The target is a bacterial FHA domain-containing protein.

Target sequence: MMDEGPLNEAQSVNAAKSSSRRIGRFVIEIMNGPEDGRIIECREFPITIGRASDNIVHLPYDHLISRHHATIEREGDSLTLTDLKSTNGTFFREHKVQGQVAIDLNKLLRVGATLLTVRLRSVKG

Starting binder sequence: MTEEEFFELLKKYVSEREARQFKRIYEKKDPEDWKEAFTFFLNFYVPDAAQAEELRKMFDEFLENQ

All structures and changes in binding described here are computed predictions, not measurements.

## Mutant 1: D33Y and A37V

The starting binder is the first reference. In its helix 3, D33 forms a salt bridge with target K107, lies against target L108 and hydrogen-bonds to its backbone, while A37 only grazes target L108 and L115. Together, D33Y and A37V are predicted to diminish binding.

V37 reaches target L108, but Y33 trades the aspartate's contacts for packing on target R93. Binder E32 loses target K107 too, and binder K29 leaves target N106 and T117. Removing an acid beside a lysine is a plausible cost, though either change could be responsible.

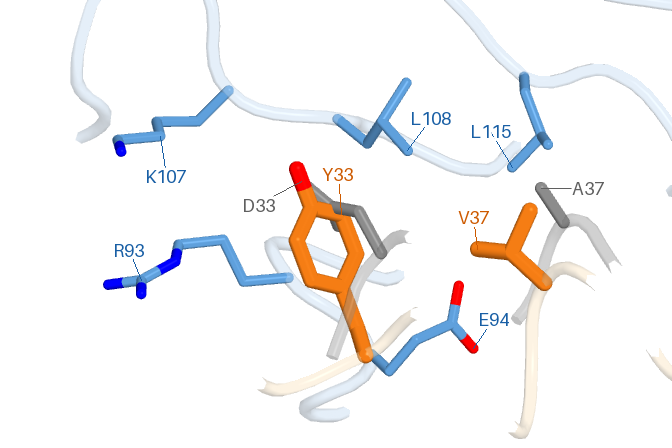
D33Y and A37V near target R93, K107 and L108, with the old binder laid onto the new pose, old side chains gray, new ones orange and target residues blue. Here and below, any dashes link polar atoms that lie close in one sampled model; some don't hold up in repeat predictions, and the text doesn't count them.

## Mutant 2: Q21E and F40L

Binder Q21, in helix 2, rests on target N32 and D36 and hydrogen-bonds to the backbone of target G33. Binder F40, in helix 3, covers target R110, A113 and L115. The calculation strongly disfavors Q21E with F40L.

No reliable pose emerges. Glutamate lacks glutamine's hydrogen-bond donor and would bring negative charge near target D36, but its effect cannot be separated from that of the leucine.

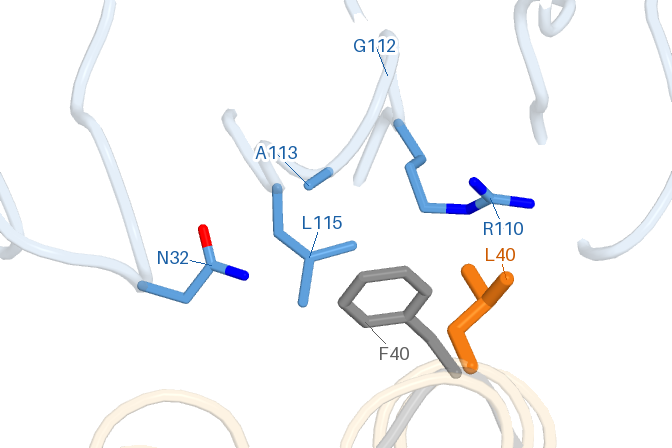
F40L near target R110, A113 and L115, with the mutant laid onto the reference pose.

## Mutant 3: E36D

E36D shortens an acidic side chain in binder helix 3 that lies against target R93 and E94. The change is predicted to boost binding, and this mutant becomes the reference.

Binder D36 keeps both neighbors, and binder I25 now reaches target L108. The shorter side chain may let the binder settle better. The contacts explain the gain only partly, since the aspartate sits close to the like charge of target E94.

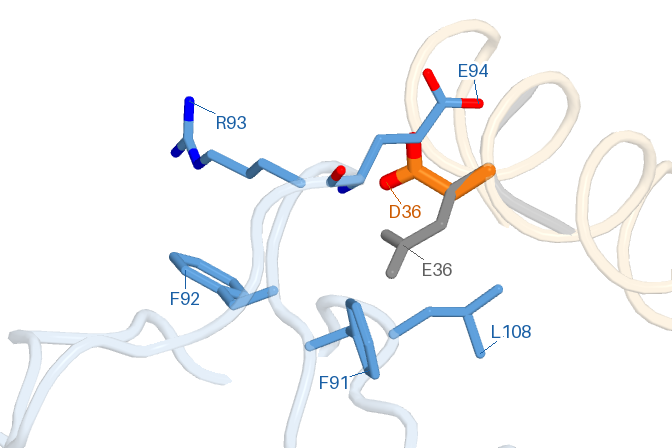
E36D beside target R93 and E94.

## Mutant 4: K28S

In helix 2, binder K28 makes a salt bridge with target E29. K28S is predicted to diminish binding sharply.

Serine, short and uncharged, finds no lasting partner, and neighboring binder K29 loses its hold on target N106 and T117. The salt bridge probably helps position the loop that follows the helix.

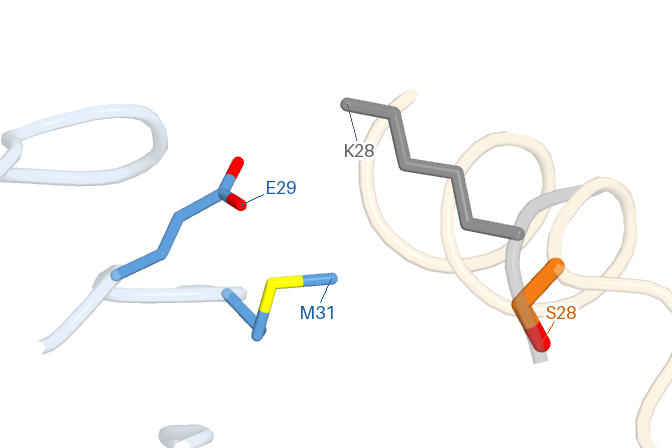
K28S near target E29 and M31.

## Mutant 5: I25F

Binder I25, in helix 2, sits against the nonpolar side chains of target M31 and L108. Its replacement by phenylalanine is heavily disfavored by the calculation.

The complex cannot be modelled with confidence. A rigid aromatic ring may be the wrong shape for the space that isoleucine fills.

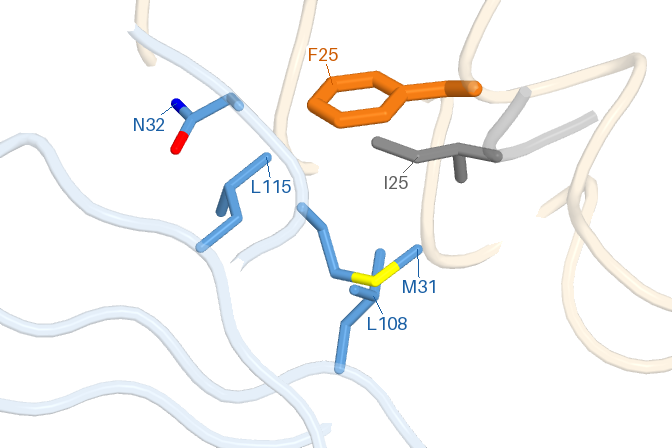
I25F near target M31 and L108.

## Mutant 6: F59L

F59 lies in binder helix 4 and has no persistent contact with the target. F59L is predicted to diminish binding greatly.

Leucine makes no steady contact either, yet binder I25 loses target L108 and binder K29 loses target T117. The effect appears indirect: the phenylalanine may support the helix packing that holds those residues in place.

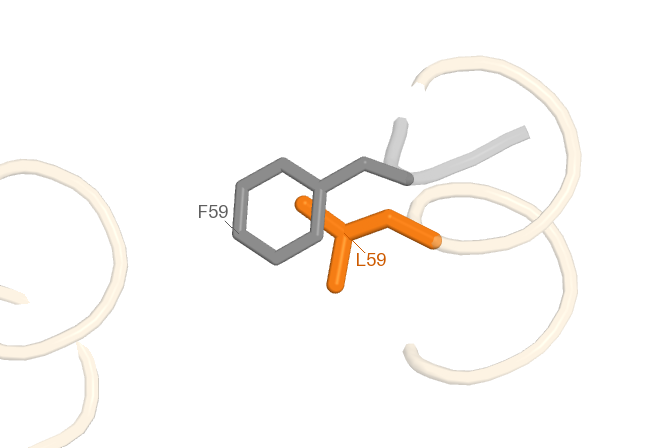
F59L, with no target residue close enough to be drawn.

## Mutant 7: R17A and Q21E

Both changes fall in binder helix 2, where R17 brushes target G33 and P34, and Q21 contacts target N32, G33 and D36. The pair is strongly disfavored by the calculation.

There is no dependable pose to inspect. Removing a positive charge and adding a negative one may both suit the surroundings of target D36 poorly.

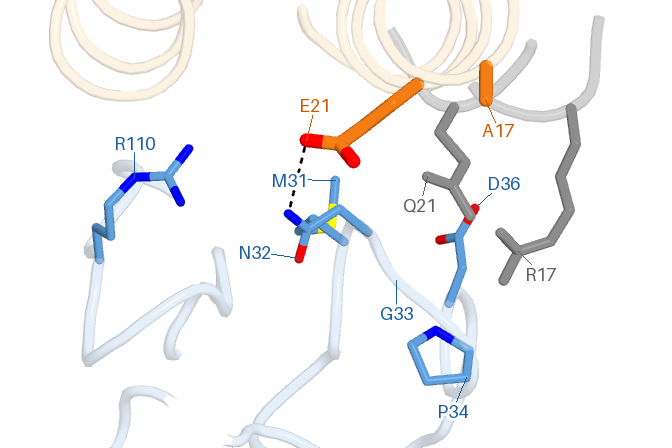
Q21E and R17A near target N32, G33, P34 and D36.

## Mutant 8: Q21E and K23R

Q21E, at the contact with target N32, G33 and D36, is paired with K23R, at a helix 2 position that has no steady target partner. The calculation predicts greatly diminished binding.

Again the pose is uncertain. Because K23R preserves charge and replaces a residue outside the interface, Q21E is the likelier cause.

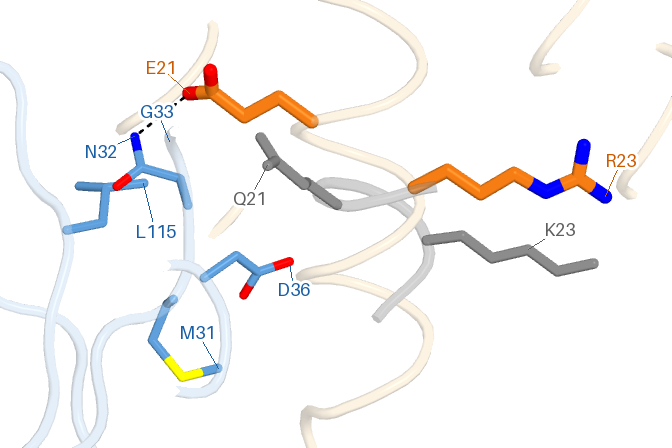
Q21E and K23R near target N32, G33 and D36.

## Mutant 9: E32M and F40W

In the reference, binder E32 of helix 3 lies against target R93 and forms salt bridges with it and with target K107. Binder F40 covers target R110, A113 and L115. Combining E32M with F40W is predicted to diminish binding substantially.

M32 still touches target R93 but cannot pair with a charge, and W40 loses target A113. Binder K29 gains target L108, but binder I25 leaves it and binder D33 loses its bridge to target K107. Lost charge pairing and an oversized ring may both contribute.

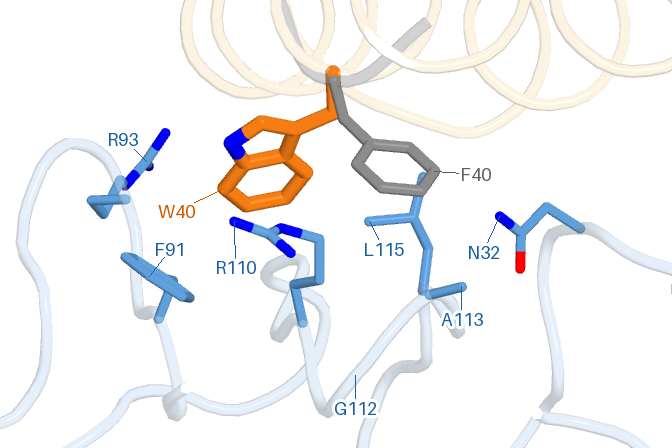
F40W near target R110, A113 and L115.

## Mutant 10: F40Y

F40Y adds a hydroxyl to the binder ring that rests on target R110, A113 and L115. The calculation disfavors it by a wide margin.

No trustworthy pose results. The hydroxyl may lack room, or a hydrogen-bond partner, on this largely nonpolar patch.

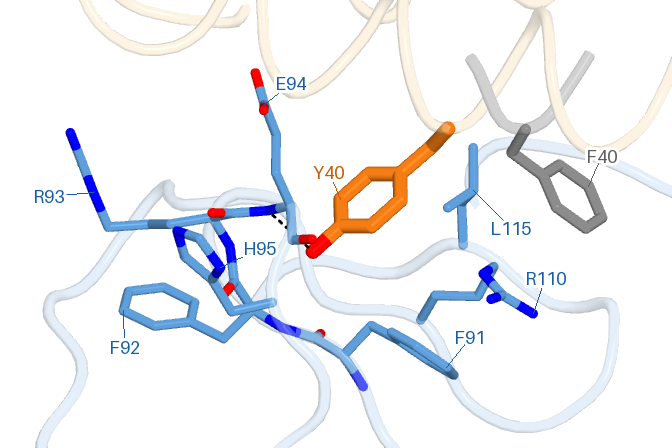
F40Y near target F91, R93, R110 and L115.

## Mutant 11: E32G and D33E

Binder E32 and D33 both pair with target K107. E32 also bridges to target R93, and D33 contacts target L108 and its backbone. With E32G and D33E, predicted binding is much diminished.

The model gives no reliable placement. Glycine removes a charge and tends to loosen a helix, while the longer glutamate may misplace the remaining carboxylate.

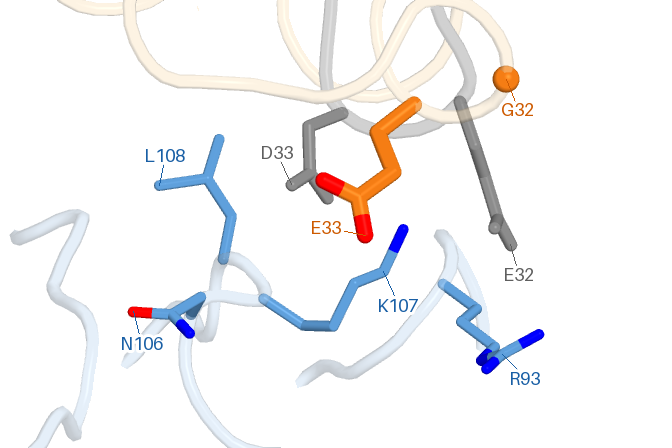
D33E and E32G near target R93, K107 and L108, with the mutant laid onto the reference pose.

## Mutant 12: A37V

A37V now appears alone, enlarging the binder alanine that skims target L108 and L115. It is strongly disfavored by the calculation.

Valine packs against target L108, and helix 3 gains contacts with target R93 and E94. In helix 2, however, binder Q21 loses target G33 and D36, and binder R24 loses its hydrogen bond to the backbone of target I30. The added bulk seems to shift the binder, helping one helix at the other's expense.

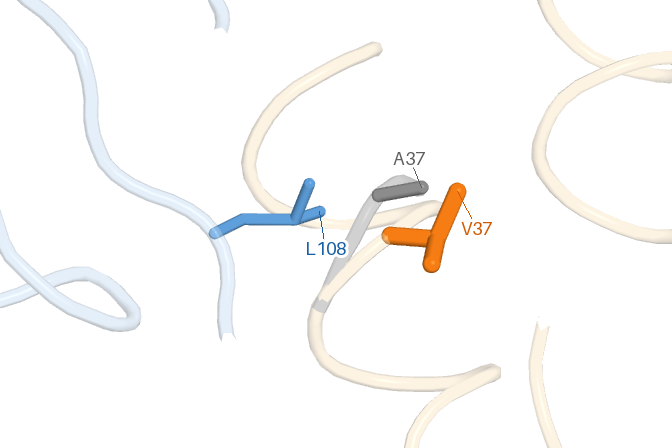
A37V beside target L108, with the old binder laid onto the new pose.

## Mutant 13: F40L and F44I

These binder phenylalanines lie a turn apart in helix 3, F40 on target R110, A113 and L115, and F44 on target A113 alone. Together, F40L and F44I are predicted to boost binding greatly, and both are carried forward in the new reference.

L40 contacts target L108 and R110, while I44 takes over target R110, A113 and L115. Binder Y45 gains a hydrogen bond to target N32, binder T39 meets target E94, and binder K29 packs on target L108 instead of T117. The salt bridges from binder D30 to target K107 and from binder E32 to target R93 are lost. The smaller aliphatic side chains probably let the helix fit more closely, although neither can be credited alone.

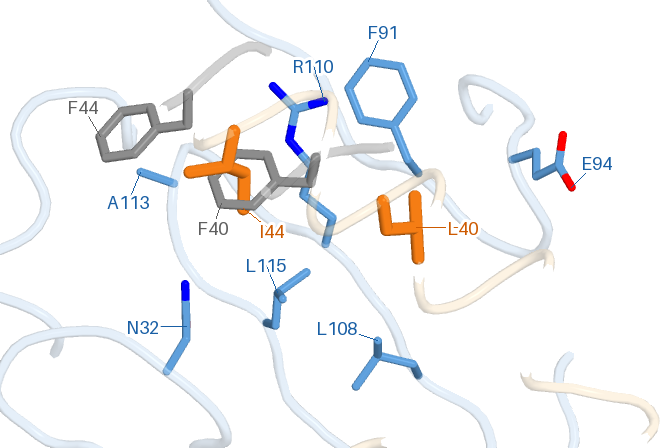
F40L and F44I against target L108, R110, A113 and L115.

## Mutant 14: E32M

Binder E32 now contacts only target K107, through a salt bridge. On its own, E32M is predicted to diminish binding.

Methionine makes no lasting target contact, and nothing else shifts notably. Since the side chains are similar in length, the lost charge is the likely reason.

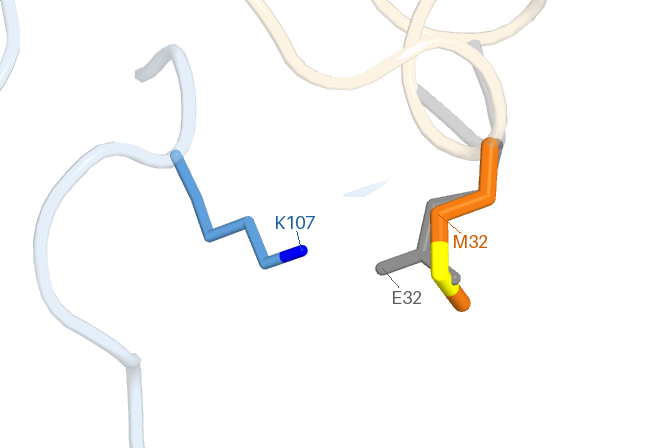
E32M near target K107.

## Mutant 15: Q21E and Y45H

Binder Q21 contacts target N32, G33 and D36, and binder Y45, in helix 3, hydrogen-bonds to that same N32. The calculation weighs heavily against Q21E with Y45H.

E21 holds only target N32, and the shorter H45 has no steady partner. Binder K28 gains target M31 and binder L40 gains target L115, but binder R24 loses its salt bridge to target E29, its bond to the target I30 backbone and its packing on target M31. Disturbing the contacts around target N32 apparently unseats this arginine.

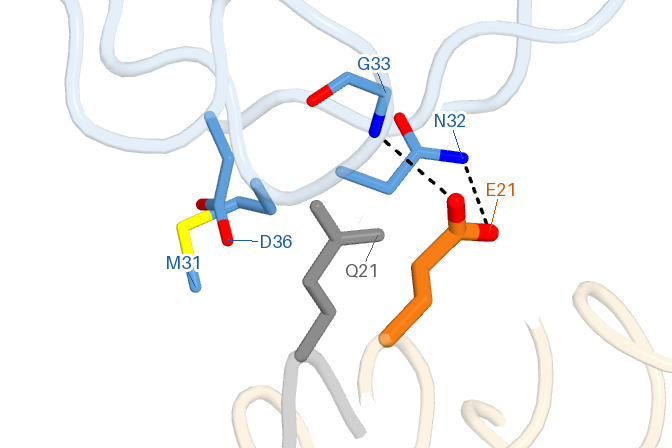
Q21E near target N32, G33 and D36.

## Mutant 16: Q21E and I25L

Here Q21E, facing target N32, G33 and D36, accompanies I25L, at the binder's contact with target M31 and L108. A large decline in binding is predicted.

L25 keeps both partners, but E21 barely reaches target N32 and G33. Binder R24 again loses target E29, I30 and M31, while binder L40 picks up target R93 and L115. Repulsion from target D36, the leucine's different shape, or both could displace helix 2.

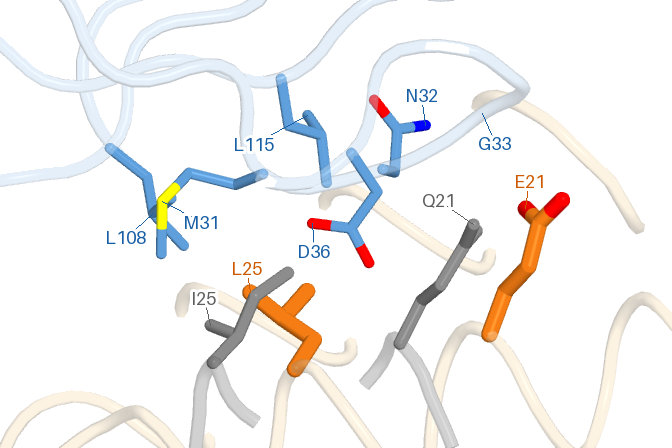
Q21E and I25L near target M31, N32, D36 and L108.

## Mutant 17: E16D and I25L

In binder helix 2, E16 has no regular target contact, whereas I25 touches target M31 and L108. E16D with I25L is strongly disfavored by the calculation.

D16 stays out of contact and L25 retains the isoleucine's partners. Binder T39 gains a hydrogen bond to target E94 and binder L40 reaches target L115, but binder Q21 loses target D36 and binder R24 loses target E29 and I30. Leucine branches farther from the backbone than isoleucine and may nudge the helix, though aspartate could also weaken it.

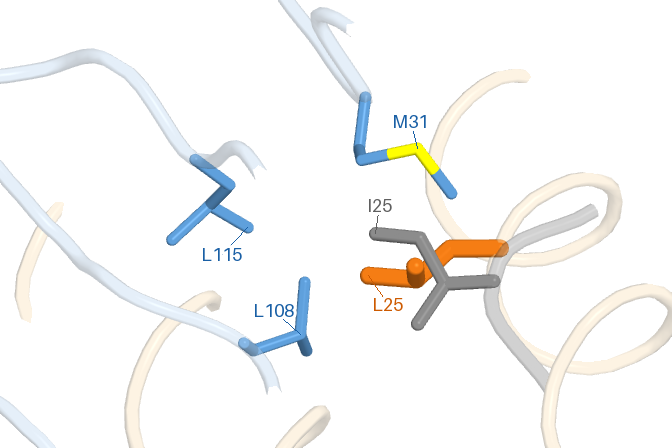
I25L against target M31 and L108.

## Mutant 18: I25V and D36L

I25V trims the binder side chain on target M31 and L108, and D36L replaces the binder acid beside target R93 and E94. The combination is predicted to diminish binding markedly.

V25 keeps its partners, while L36 moves to target F91, L108 and R110. Binder D30 and E32 regain their earlier salt bridges, and binder D33 bonds to the target L108 backbone but loses its bridge to target K107. Binder K29 leaves target N106, and binder T39 leaves target E94. These mixed exchanges do not clearly explain the result.

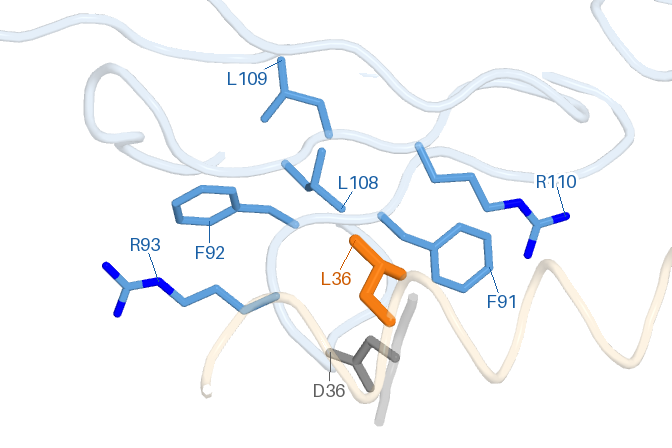
D36L near target F91, L108 and R110, with the old binder laid onto the new pose.

## Mutant 19: I25L and E32G

Binder I25 rests on target M31 and L108, and binder E32 pairs with target K107. Changing them to leucine and glycine is greatly disfavored by the calculation.

G32 offers no contact. L25 packs as before and binder L40 gains target L115, but binder R24 loses target I30 and M31, and binder K29 loses its hydrogen bond to target T117. R24 gives up its backbone bond in each mutant containing I25L, which suggests that the leucine adds to the cost of the missing salt bridge.

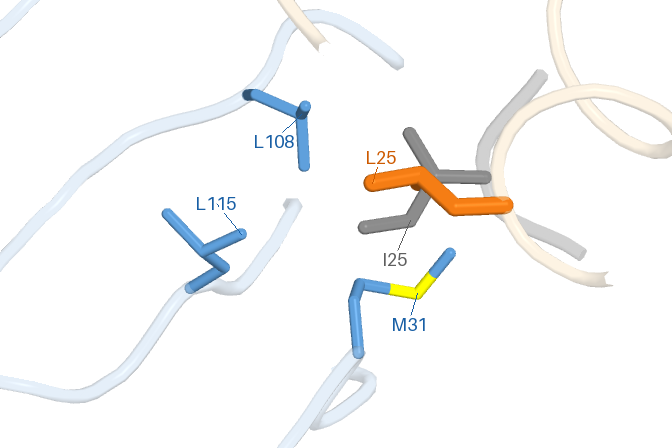
I25L near target M31, L108 and L115.

## What the target favors

The best design is mutant 13, which carries E36D, F40L and F44I and has a confidently modelled interface. It is predicted to bind far better than the starting binder.

Final binder sequence: MTEEEFFELLKKYVSEREARQFKRIYEKKDPEDWKDAFTLFLNIYVPDAAQAEELRKMFDEFLENQ

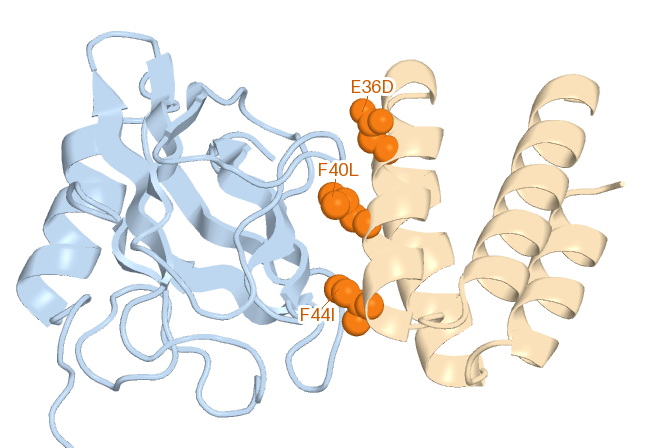
The final complex, with the target pale blue, the binder pale orange and side chains that differ from the start shown as orange spheres.

Along binder helix 2, the predictions favor a neutral hydrogen-bond donor, Q21, beside target N32, G33 and D36, and isoleucine at 25 against target M31 and L108. Positive side chains meet the target's acids: K28 pairs with target E29, and R24 with target E29 and D36. R24 is never changed, but its contacts often break in disfavored mutants. In the following loop, binder K29 holds target N106, L108 and T117.

Along binder helix 3, they favor acids at 32 and 33 for target K107, aspartate over glutamate at 36, and a small alanine at 37. Leucine at 40 and isoleucine at 44 together suit the patch formed by target L108, R110, A113 and L115, with binder Y45 reaching target N32.

The calculations argue against extra bulk at binder positions 25, 37 and 40, removing the charge at 28 or 32, and shrinking F59, even though it lies outside the interface. Q21E and I25L also look unpromising, although each appears only alongside other changes. Throughout, a new local contact is a poor guide unless the contacts of both helices survive with it.